Target, a BrnT family toxin from Alphaproteobacteria: MAFGDRIFEDDDHLLIPSIREVDGEERFKVVGIVEEKLFTGVFVWRGDLPRFISVRRSNKGEERTYRTAG

Starting antibody Fv, numbered sequentially along each chain: VH: DVQLQESGPSLVKPSQTLSLTCSVTGDSISYPVWSWIRKFPGNRLEYMGYVFYSGSAYYNPSLKSRISITRDTSKNQYYLDLNSVTTEDTATYYCANWSLDYWGQGTLVTVSA VL: DIVLTQSPATLSVTPGNSVSLSCRASQSRRINLHWYQQKSHESPRLLIKYRRRRASGIPSRFRGRGRGTRFRLSINSVETEDFGMYFCQQTRGRRMTFGGGTKLEIK

A model of the two together, with the target as the first chain:
Amino acid sequence: MAFGDRIFEDDDHLLIPSIREVDGEERFKVVGIVEEKLFTGVFVWRGDLPRFISVRRSNKGEERTYRTAG
Amino acid sequence: DVQLQESGPSLVKPSQTLSLTCSVTGDSISYPVWSWIRKFPGNRLEYMGYVFYSGSAYYNPSLKSRISITRDTSKNQYYLDLNSVTTEDTATYYCANWSLDYWGQGTLVTVSA
Amino acid sequence: DIVLTQSPATLSVTPGNSVSLSCRASQSRRINLHWYQQKSHESPRLLIKYRRRRASGIPSRFRGRGRGTRFRLSINSVETEDFGMYFCQQTRGRRMTFGGGTKLEIK
């Protein structure tokens, strides 16, 4: 299992659409906890599967969104 | 903060193409993806698909051969075309953003001979 | 596709009492689950996003929870403006589906 796929295992993960301006291809971000740290995976869909372009620690905006109280 | 308004015909004959427009006003730049949803008689909701403002679209597989979702970013408008309609396509049609927290008021389209 | 089954179909309640609405998914992996209210002659209104997060302006009497395939919307001390239809909705990949709805009506 690629590291990015582990982000989807967080029951609280977020799925956020994004735009890549270079070629206009739709992209998505998945935000979730892996090993007690918050990560963001940037990916495109290939069929029903994510193909990750990058996986990084989440930025402050993404952390704020993830931590919004319910 | 955005507002959405659906427009188009309220009556369409079987076998024709249903064509609707979603006009978006306000801060639309913050929302890269726009959706179409319909509600059938009997309160069943169906997600139809979306389009990115860049033009990339995704369609519900159940509609894939009949549906087209497009946009004109200069007019801030998003379009639904549903081909070869039948009476089973009678529904209230809504546009909304990706997260479905901003919805248009909906427009009832009746498919009848 | 993921099937969402809502129960009960209709729930009758006296204002002031609390209720819990059920939504069951046919599978649990990689889904996001959301809740909407739709009153007569209105568009759907987002109540709860991502299982448990209240949308902006939603009163605290609305609470979402769940894990796996089982999700619930709680409404503590139902108010007269709460009557209407409630839908759960899931996203998995690019596919979105809605539950069949629960009608909340005055007893």

All structures and effects described here come from computational predictions and their comparison, and none is measured.

## Candidate 1

Heavy Ser54Asp is predicted to diminish binding sharply. In the starting design, the first reference, this CDR-H2 serine lies against target Gly24 and hydrogen-bonds to its backbone. With aspartate, the model finds no reliable binding arrangement. The surrounding target loop is acidic, so charge repulsion is a plausible cause, as is the larger side chain.

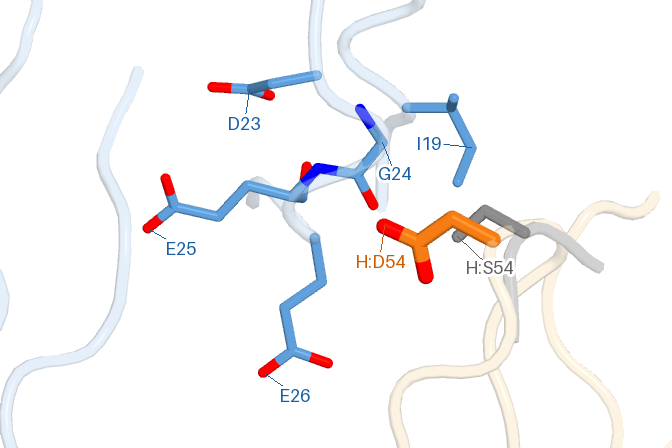
Heavy Ser54Asp overlaid on the reference pose near target Asp23, Gly24, Glu25 and Glu26, with the old side chain gray, the new one orange and the target blue. Here and below, any dashes link polar atoms that lie close in one sampled model; the text goes by what most predictions agree on, which may be fewer bonds.

## Candidate 2

With heavy Ile29Ser + light Gly93Tyr, predicted affinity rises. Heavy position 29 makes no lasting contact as either residue. In CDR-L3, light Gly93 only grazes the target, whereas tyrosine packs against target Phe8, Trp45, Leu49 and Pro50. Covering this hydrophobic patch with a ring probably explains the gain, although the swaps are not tested separately. Heavy Trp98 also gains a hydrogen bond to the target Leu15 backbone, while light-chain salt bridges to target Asp5 and Asp11 are lost. This candidate becomes the reference.

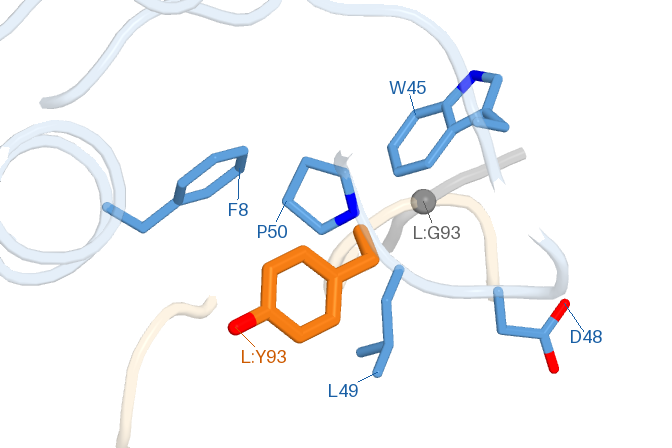
Light Gly93Tyr with target Phe8, Trp45, Leu49 and Pro50.

## Candidate 3

The predicted effect of light Tyr50Asn + light Arg94Gln is negative. Light Tyr50, in CDR-L2, rests on target His13 and Leu14, and asparagine retains only Leu14. Light Gln94 stays against target Trp45 and hydrogen-bonds to Glu26, but gives up arginine's salt bridge to Asp48 and its hydrogen bond to the Gly47 backbone. CDR-L1 also loses its salt bridges to target Glu9, as light Arg30 turns to Asp11. Reduced aromatic packing and lost charge may both contribute.

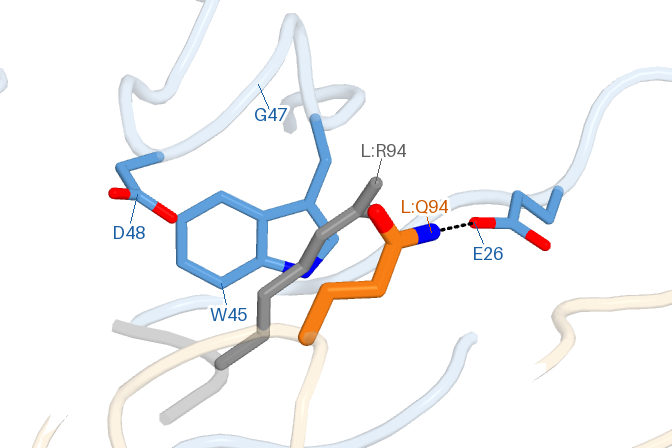
Light Arg94Gln with target Glu26, Trp45, Gly47 and Asp48.

## Candidate 4

Heavy Ser56Ala + light Tyr50Asp is predicted to bind worse than the reference. Alanine lacks the hydroxyl through which heavy Ser56 hydrogen-bonds to target Glu26. Light Asp50 scarcely reaches target His13 and Leu14, where the tyrosine packs, and it brings a negative charge near target Asp12. New contacts from light Arg53 to target Asp12 and Leu14 apparently do not compensate.

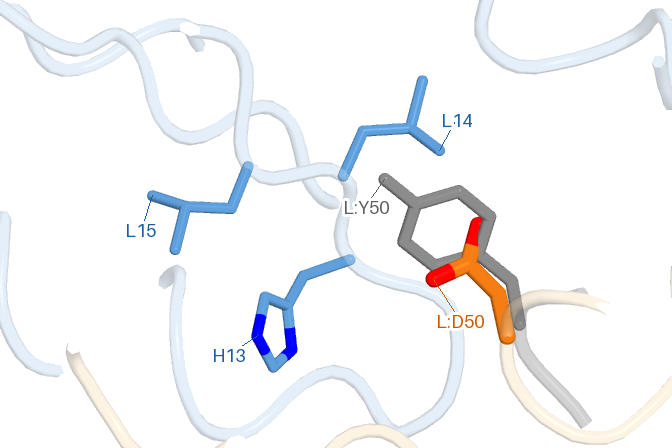
Light Tyr50Asp with target His13, Leu14 and Leu15.

## Candidate 5

Heavy Phe52Trp + light Arg29Lys leaves predicted affinity about the same. In CDR-H2, tryptophan preserves phenylalanine's packing on target Pro17, Glu26 and Phe28, adds Arg27 and hydrogen-bonds to Glu26. Light Lys29, though still positive, does not maintain arginine's salt bridge to target Glu9, and light Arg94 loses its bridge to target Asp48. The gains and losses may cancel, or each may matter little. Neither swap is carried forward.

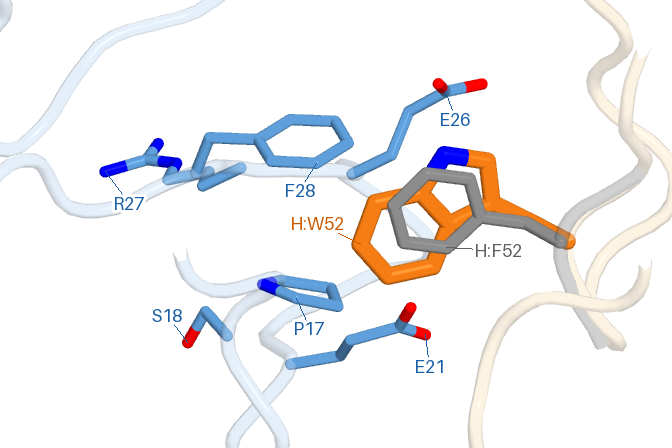
Heavy Phe52Trp with target Pro17, Glu26, Arg27 and Phe28.

## Candidate 6

Predicted affinity falls with heavy Ser56Asp + light Tyr93Gly. At heavy position 56, a hydrogen bond to target Glu26 gives way to a close approach of like charges. Restoring light Gly93 uncovers the target patch of Phe8, Trp45, Leu49 and Pro50. The result fits a useful role for the tyrosine, but repulsion from the aspartate could also account for it.

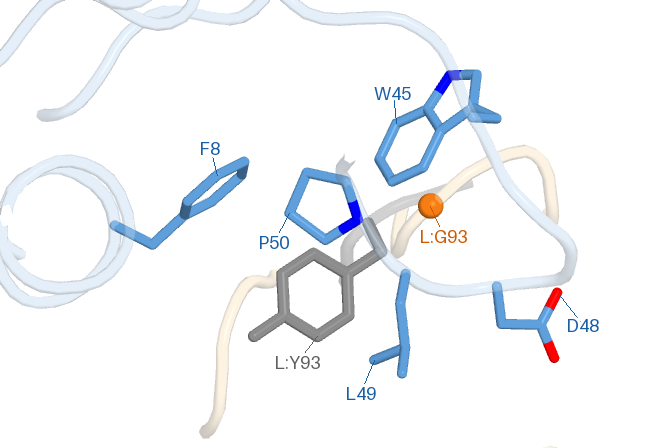
Light Tyr93Gly with target Phe8, Trp45, Leu49 and Pro50.

## Candidate 7

Heavy Tyr50Lys + light Arg29Asn is much less likely to bind, by the model. No dependable pose emerges, so the new contacts are unknown. In the reference, light Arg29 pairs with target Glu9, and heavy Tyr50 lies at the edge of target Phe28 and Trp45. A charged lysine may be poorly suited to these aromatic surroundings, but the reference contacts alone do not explain so large a drop.

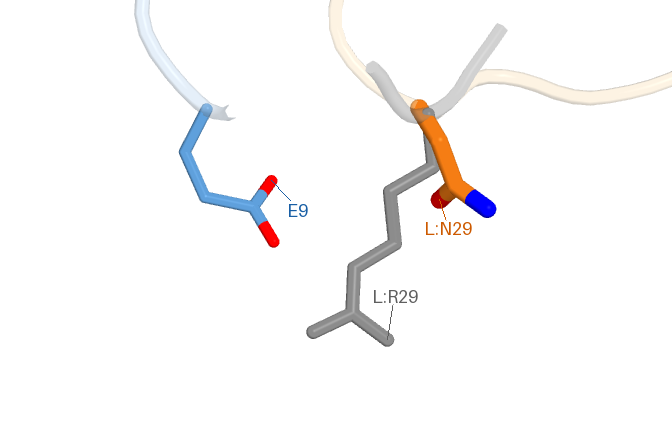
Light Arg29Asn overlaid on the reference pose beside target Glu9.

## Candidate 8

Light Arg29Tyr + light Lys49Val is predicted to diminish binding. Tyrosine cannot reproduce arginine's salt bridge to target Glu9 and only brushes that residue. At light framework position 49, lysine has no stable contact in this reference, and valine merely skims target Ala69. Both swaps remove positive charge facing an acidic target, which may matter, but their shares are unresolved.

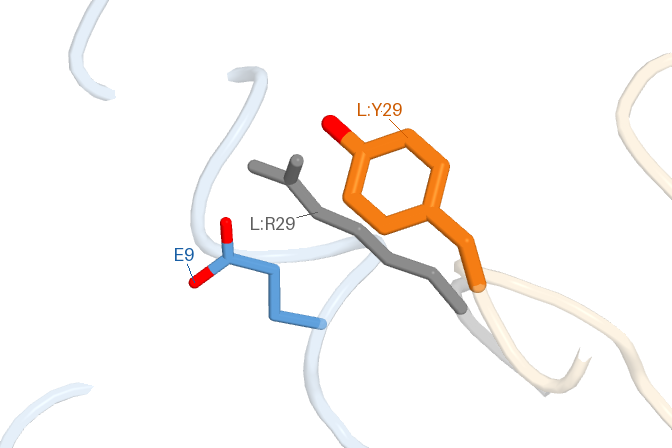
Light Arg29Tyr beside target Glu9.

## Candidate 9

Heavy Phe52Tyr is predicted to boost binding. Phenylalanine packs on target Pro17, Glu26 and Phe28. Tyrosine instead lies against Glu25 and Glu26 and hydrogen-bonds to the backbones of Ser18 and Glu25. Its neighbours engage too, with heavy Tyr53 bonding to the target Arg20 backbone and heavy Ser54 to that of Gly24. As this is the only swap, the gain traces to the added hydroxyl, which seems to anchor CDR-H2 on exposed backbone. This candidate is the new reference.

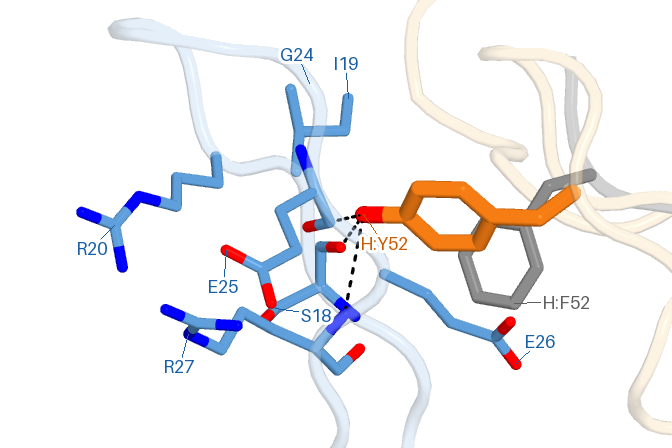
Heavy Phe52Tyr with target Ser18, Arg20, Gly24, Glu25 and Glu26.

## Candidate 10

For heavy Ser29Lys + heavy Ser54Asn, the predicted effect is strongly negative. The model cannot place this candidate with confidence. In the reference, heavy Ser29 only just reaches target Ile19, while heavy Ser54 fits against the target Gly24 backbone. Asparagine is neutral yet fares like aspartate at position 54, suggesting that size matters there, although the lysine could also be responsible.

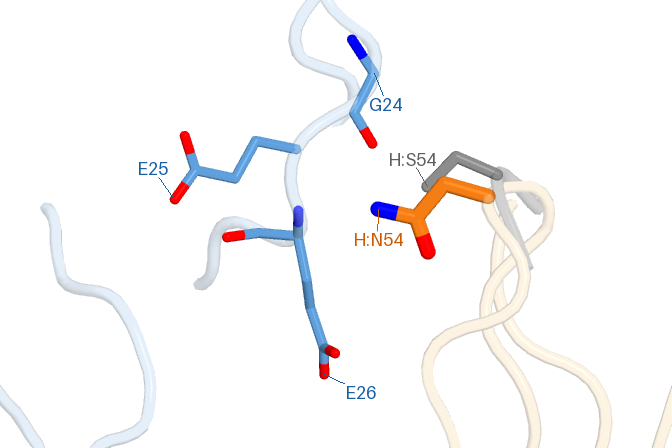
Heavy Ser54Asn overlaid on the reference pose near target Gly24, Glu25 and Glu26.

## Candidate 11

By the model, light Arg29Asn + light Tyr93Asn is less likely to bind. Light Asn93 keeps contact with target Trp45 and hydrogen-bonds to the Asp48 backbone, but lets go of Phe8, Leu49 and Pro50. A small polar group appears to be a poor substitute for a ring here. Salt bridges also disappear, from light positions 29 and 30 to target Glu9 and from light Arg94 to target Asp48.

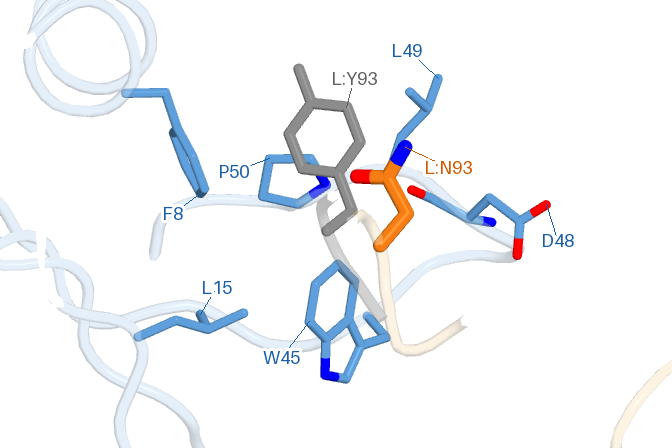
Light Tyr93Asn with target Phe8, Trp45, Asp48, Leu49 and Pro50.

## Candidate 12

Light Arg29Asp + light Thr91Met has an essentially neutral predicted effect. Aspartate abandons the salt bridge to target Glu9, while methionine in CDR-L3 packs on target Leu15, which threonine hardly reaches. Either the added packing offsets the loss or the bridge contributes little. Together with the lysine swap, this suggests that light Arg29 is not essential. The reference is unchanged.

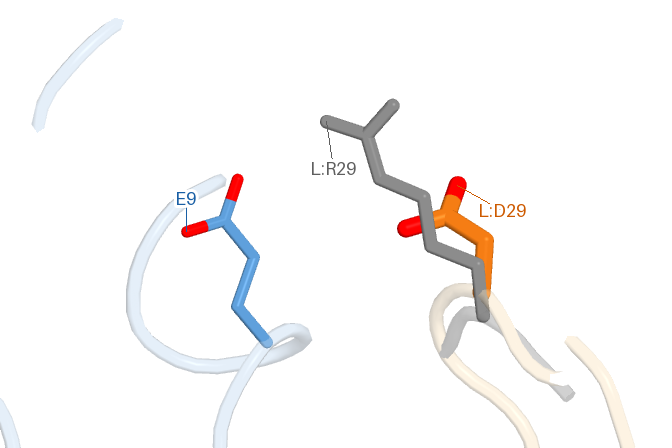
Light Arg29Asp beside target Glu9.

## Candidate 13

Heavy Ser99Tyr + light Asn32Thr is predicted to bind better. In CDR-H3, tyrosine makes glancing contact with target Leu15, Ile16 and Pro17, where serine has no stable contact. In CDR-L1, threonine still packs on target His13 but loses asparagine's hydrogen bonds to it. These changes do not readily explain the gain. It may arise indirectly, since light Tyr50 now packs on target Asp12 and Ala69, and light Arg51 on target Asp11. Both swaps enter the reference.

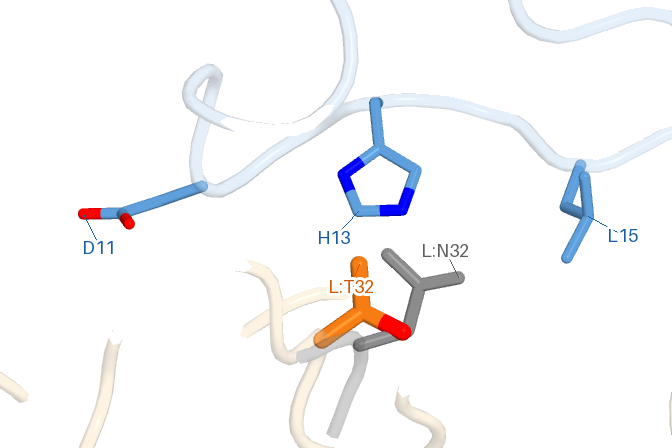
Light Asn32Thr with target Asp11, His13 and Leu15.

## Candidate 14

Light Arg30Ile + light Arg95Asn lowers predicted affinity. Isoleucine still touches target Glu9 but lacks arginine's salt bridge to it and its packing on Phe8. Light Asn95 cannot form the salt bridge to target Asp48, and neighbouring light Arg94 loses its own. Weaker charge pairing at these separate acidic sites is the likely cause.

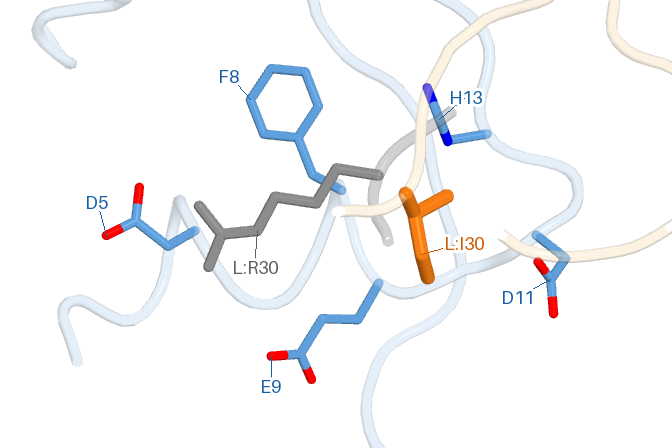
Light Arg30Ile with target Phe8, Glu9 and Asp11.

## Candidate 15

Light Arg51His is predicted to bind about as well as the reference. This CDR-L2 arginine forms salt bridges with target Asp11 and Asp12, which the shorter, mostly neutral histidine only grazes. The contacts would suggest a loss, but these bridges evidently add little in the model, perhaps because water competes for the charges. The arginine is retained.

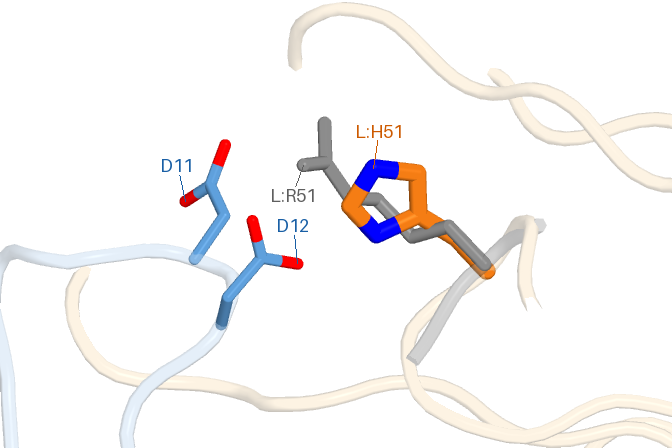
Light Arg51His with target Asp11 and Asp12.

## Candidate 16

With light Tyr50Leu + light Arg95Asn, predicted affinity falls steeply. Leucine keeps target Leu14 but not the tyrosine's contacts with Asp12 and Ala69, and light Asn95 again forfeits the salt bridge to target Asp48. Further away, heavy Trp98 loses its bond to the target Leu15 backbone, amid a wider reshuffling of contacts. Hydrophobicity alone may be insufficient at light position 50, although that swap is not isolated.

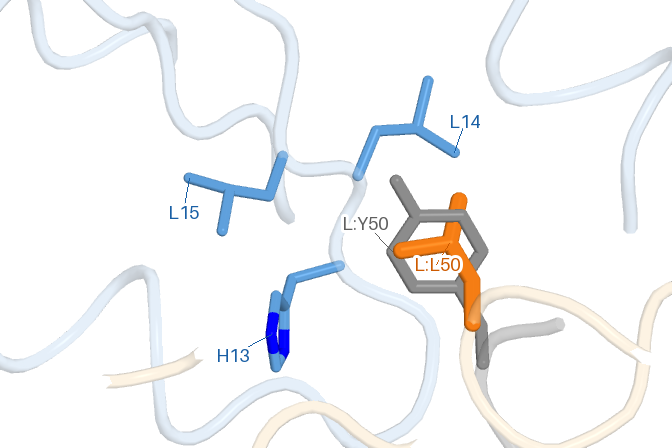
Light Tyr50Leu with target His13, Leu14 and Leu15, with the reference binder overlaid on the candidate's pose.

## Candidate 17

The predicted effect of heavy Tyr50Ser is negative. In the current reference, this CDR-H2 tyrosine hydrogen-bonds to target Glu26 and packs on Glu26 and Phe28. Serine also has a hydroxyl but makes no lasting contact, presumably because it is too short. Heavy Ser54 loses its bond to target Gly24, and heavy Tyr58 engages target Asp48 as light Arg94 loses its salt bridge there. The ring seems to supply both reach and packing.

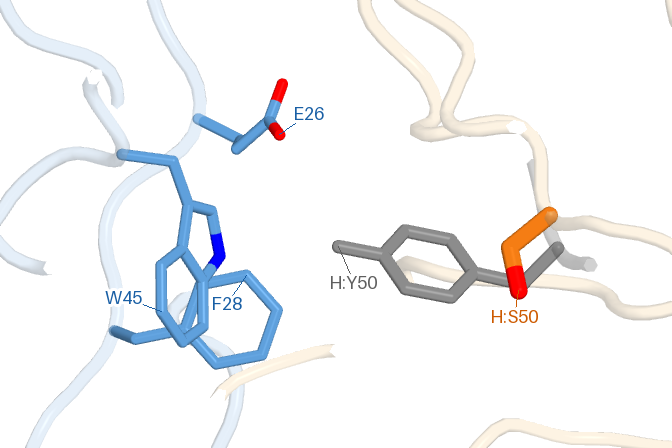
Heavy Tyr50Ser with target Glu26, Phe28 and Trp45.

## Final design and target preferences

The best design overall is candidate 13, carrying heavy Ile29Ser + Phe52Tyr + Ser99Tyr and light Asn32Thr + Gly93Tyr. Its interface is modelled with confidence, and it is predicted to bind far better than the starting design.

Final sequence: VH: DVQLQESGPSLVKPSQTLSLTCSVTGDSSSYPVWSWIRKFPGNRLEYMGYVYYSGSAYYNPSLKSRISITRDTSKNQYYLDLNSVTTEDTATYYCANWYLDYWGQGTLVTVSA VL: DIVLTQSPATLSVTPGNSVSLSCRASQSRRITLHWYQQKSHESPRLLIKYRRRRASGIPSRFRGRGRGTRFRLSINSVETEDFGMYFCQQTRYRRMTFGGGTKLEIK

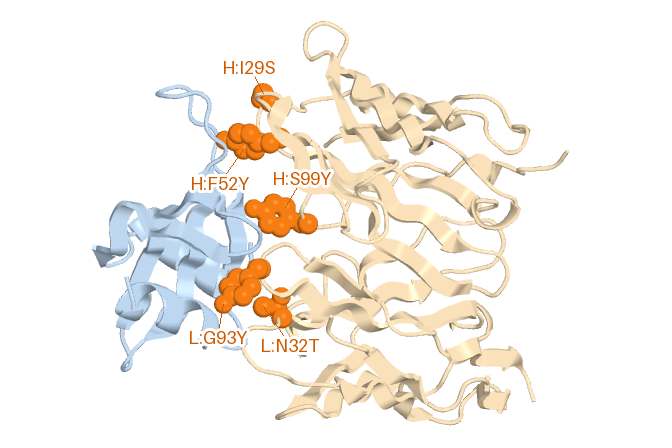
The final complex, with the target pale blue, the binder pale orange and side chains that differ from the start as orange spheres.

The predictions favor aromatic residues at the core of the interface. Tyrosines at heavy 50 and 52 combine packing with hydrogen bonds around target Ser18, Glu26 and Phe28, and theirs is the most direct evidence. Light Tyr93 covers target Phe8, Trp45, Leu49 and Pro50, and light Tyr50 spans target Asp12, Leu14 and Ala69, although both are supported only by paired swaps. Heavy Trp98 lies on target Leu15, Pro17 and Phe28 but is never varied.

Among polar residues, the predictions favor small serines at heavy 54 and 56, facing target Gly24 and Glu26. They also favor arginines at light 30, 94 and 95, facing target Glu9, Glu26 and Asp48, again on paired evidence. Light 51, and possibly light 29, tolerate losing their salt bridges. The changes to avoid are acidic residues beside the target's Gly24–Glu26 loop, a larger side chain at heavy 54, and non-aromatic replacements for the interface tyrosines.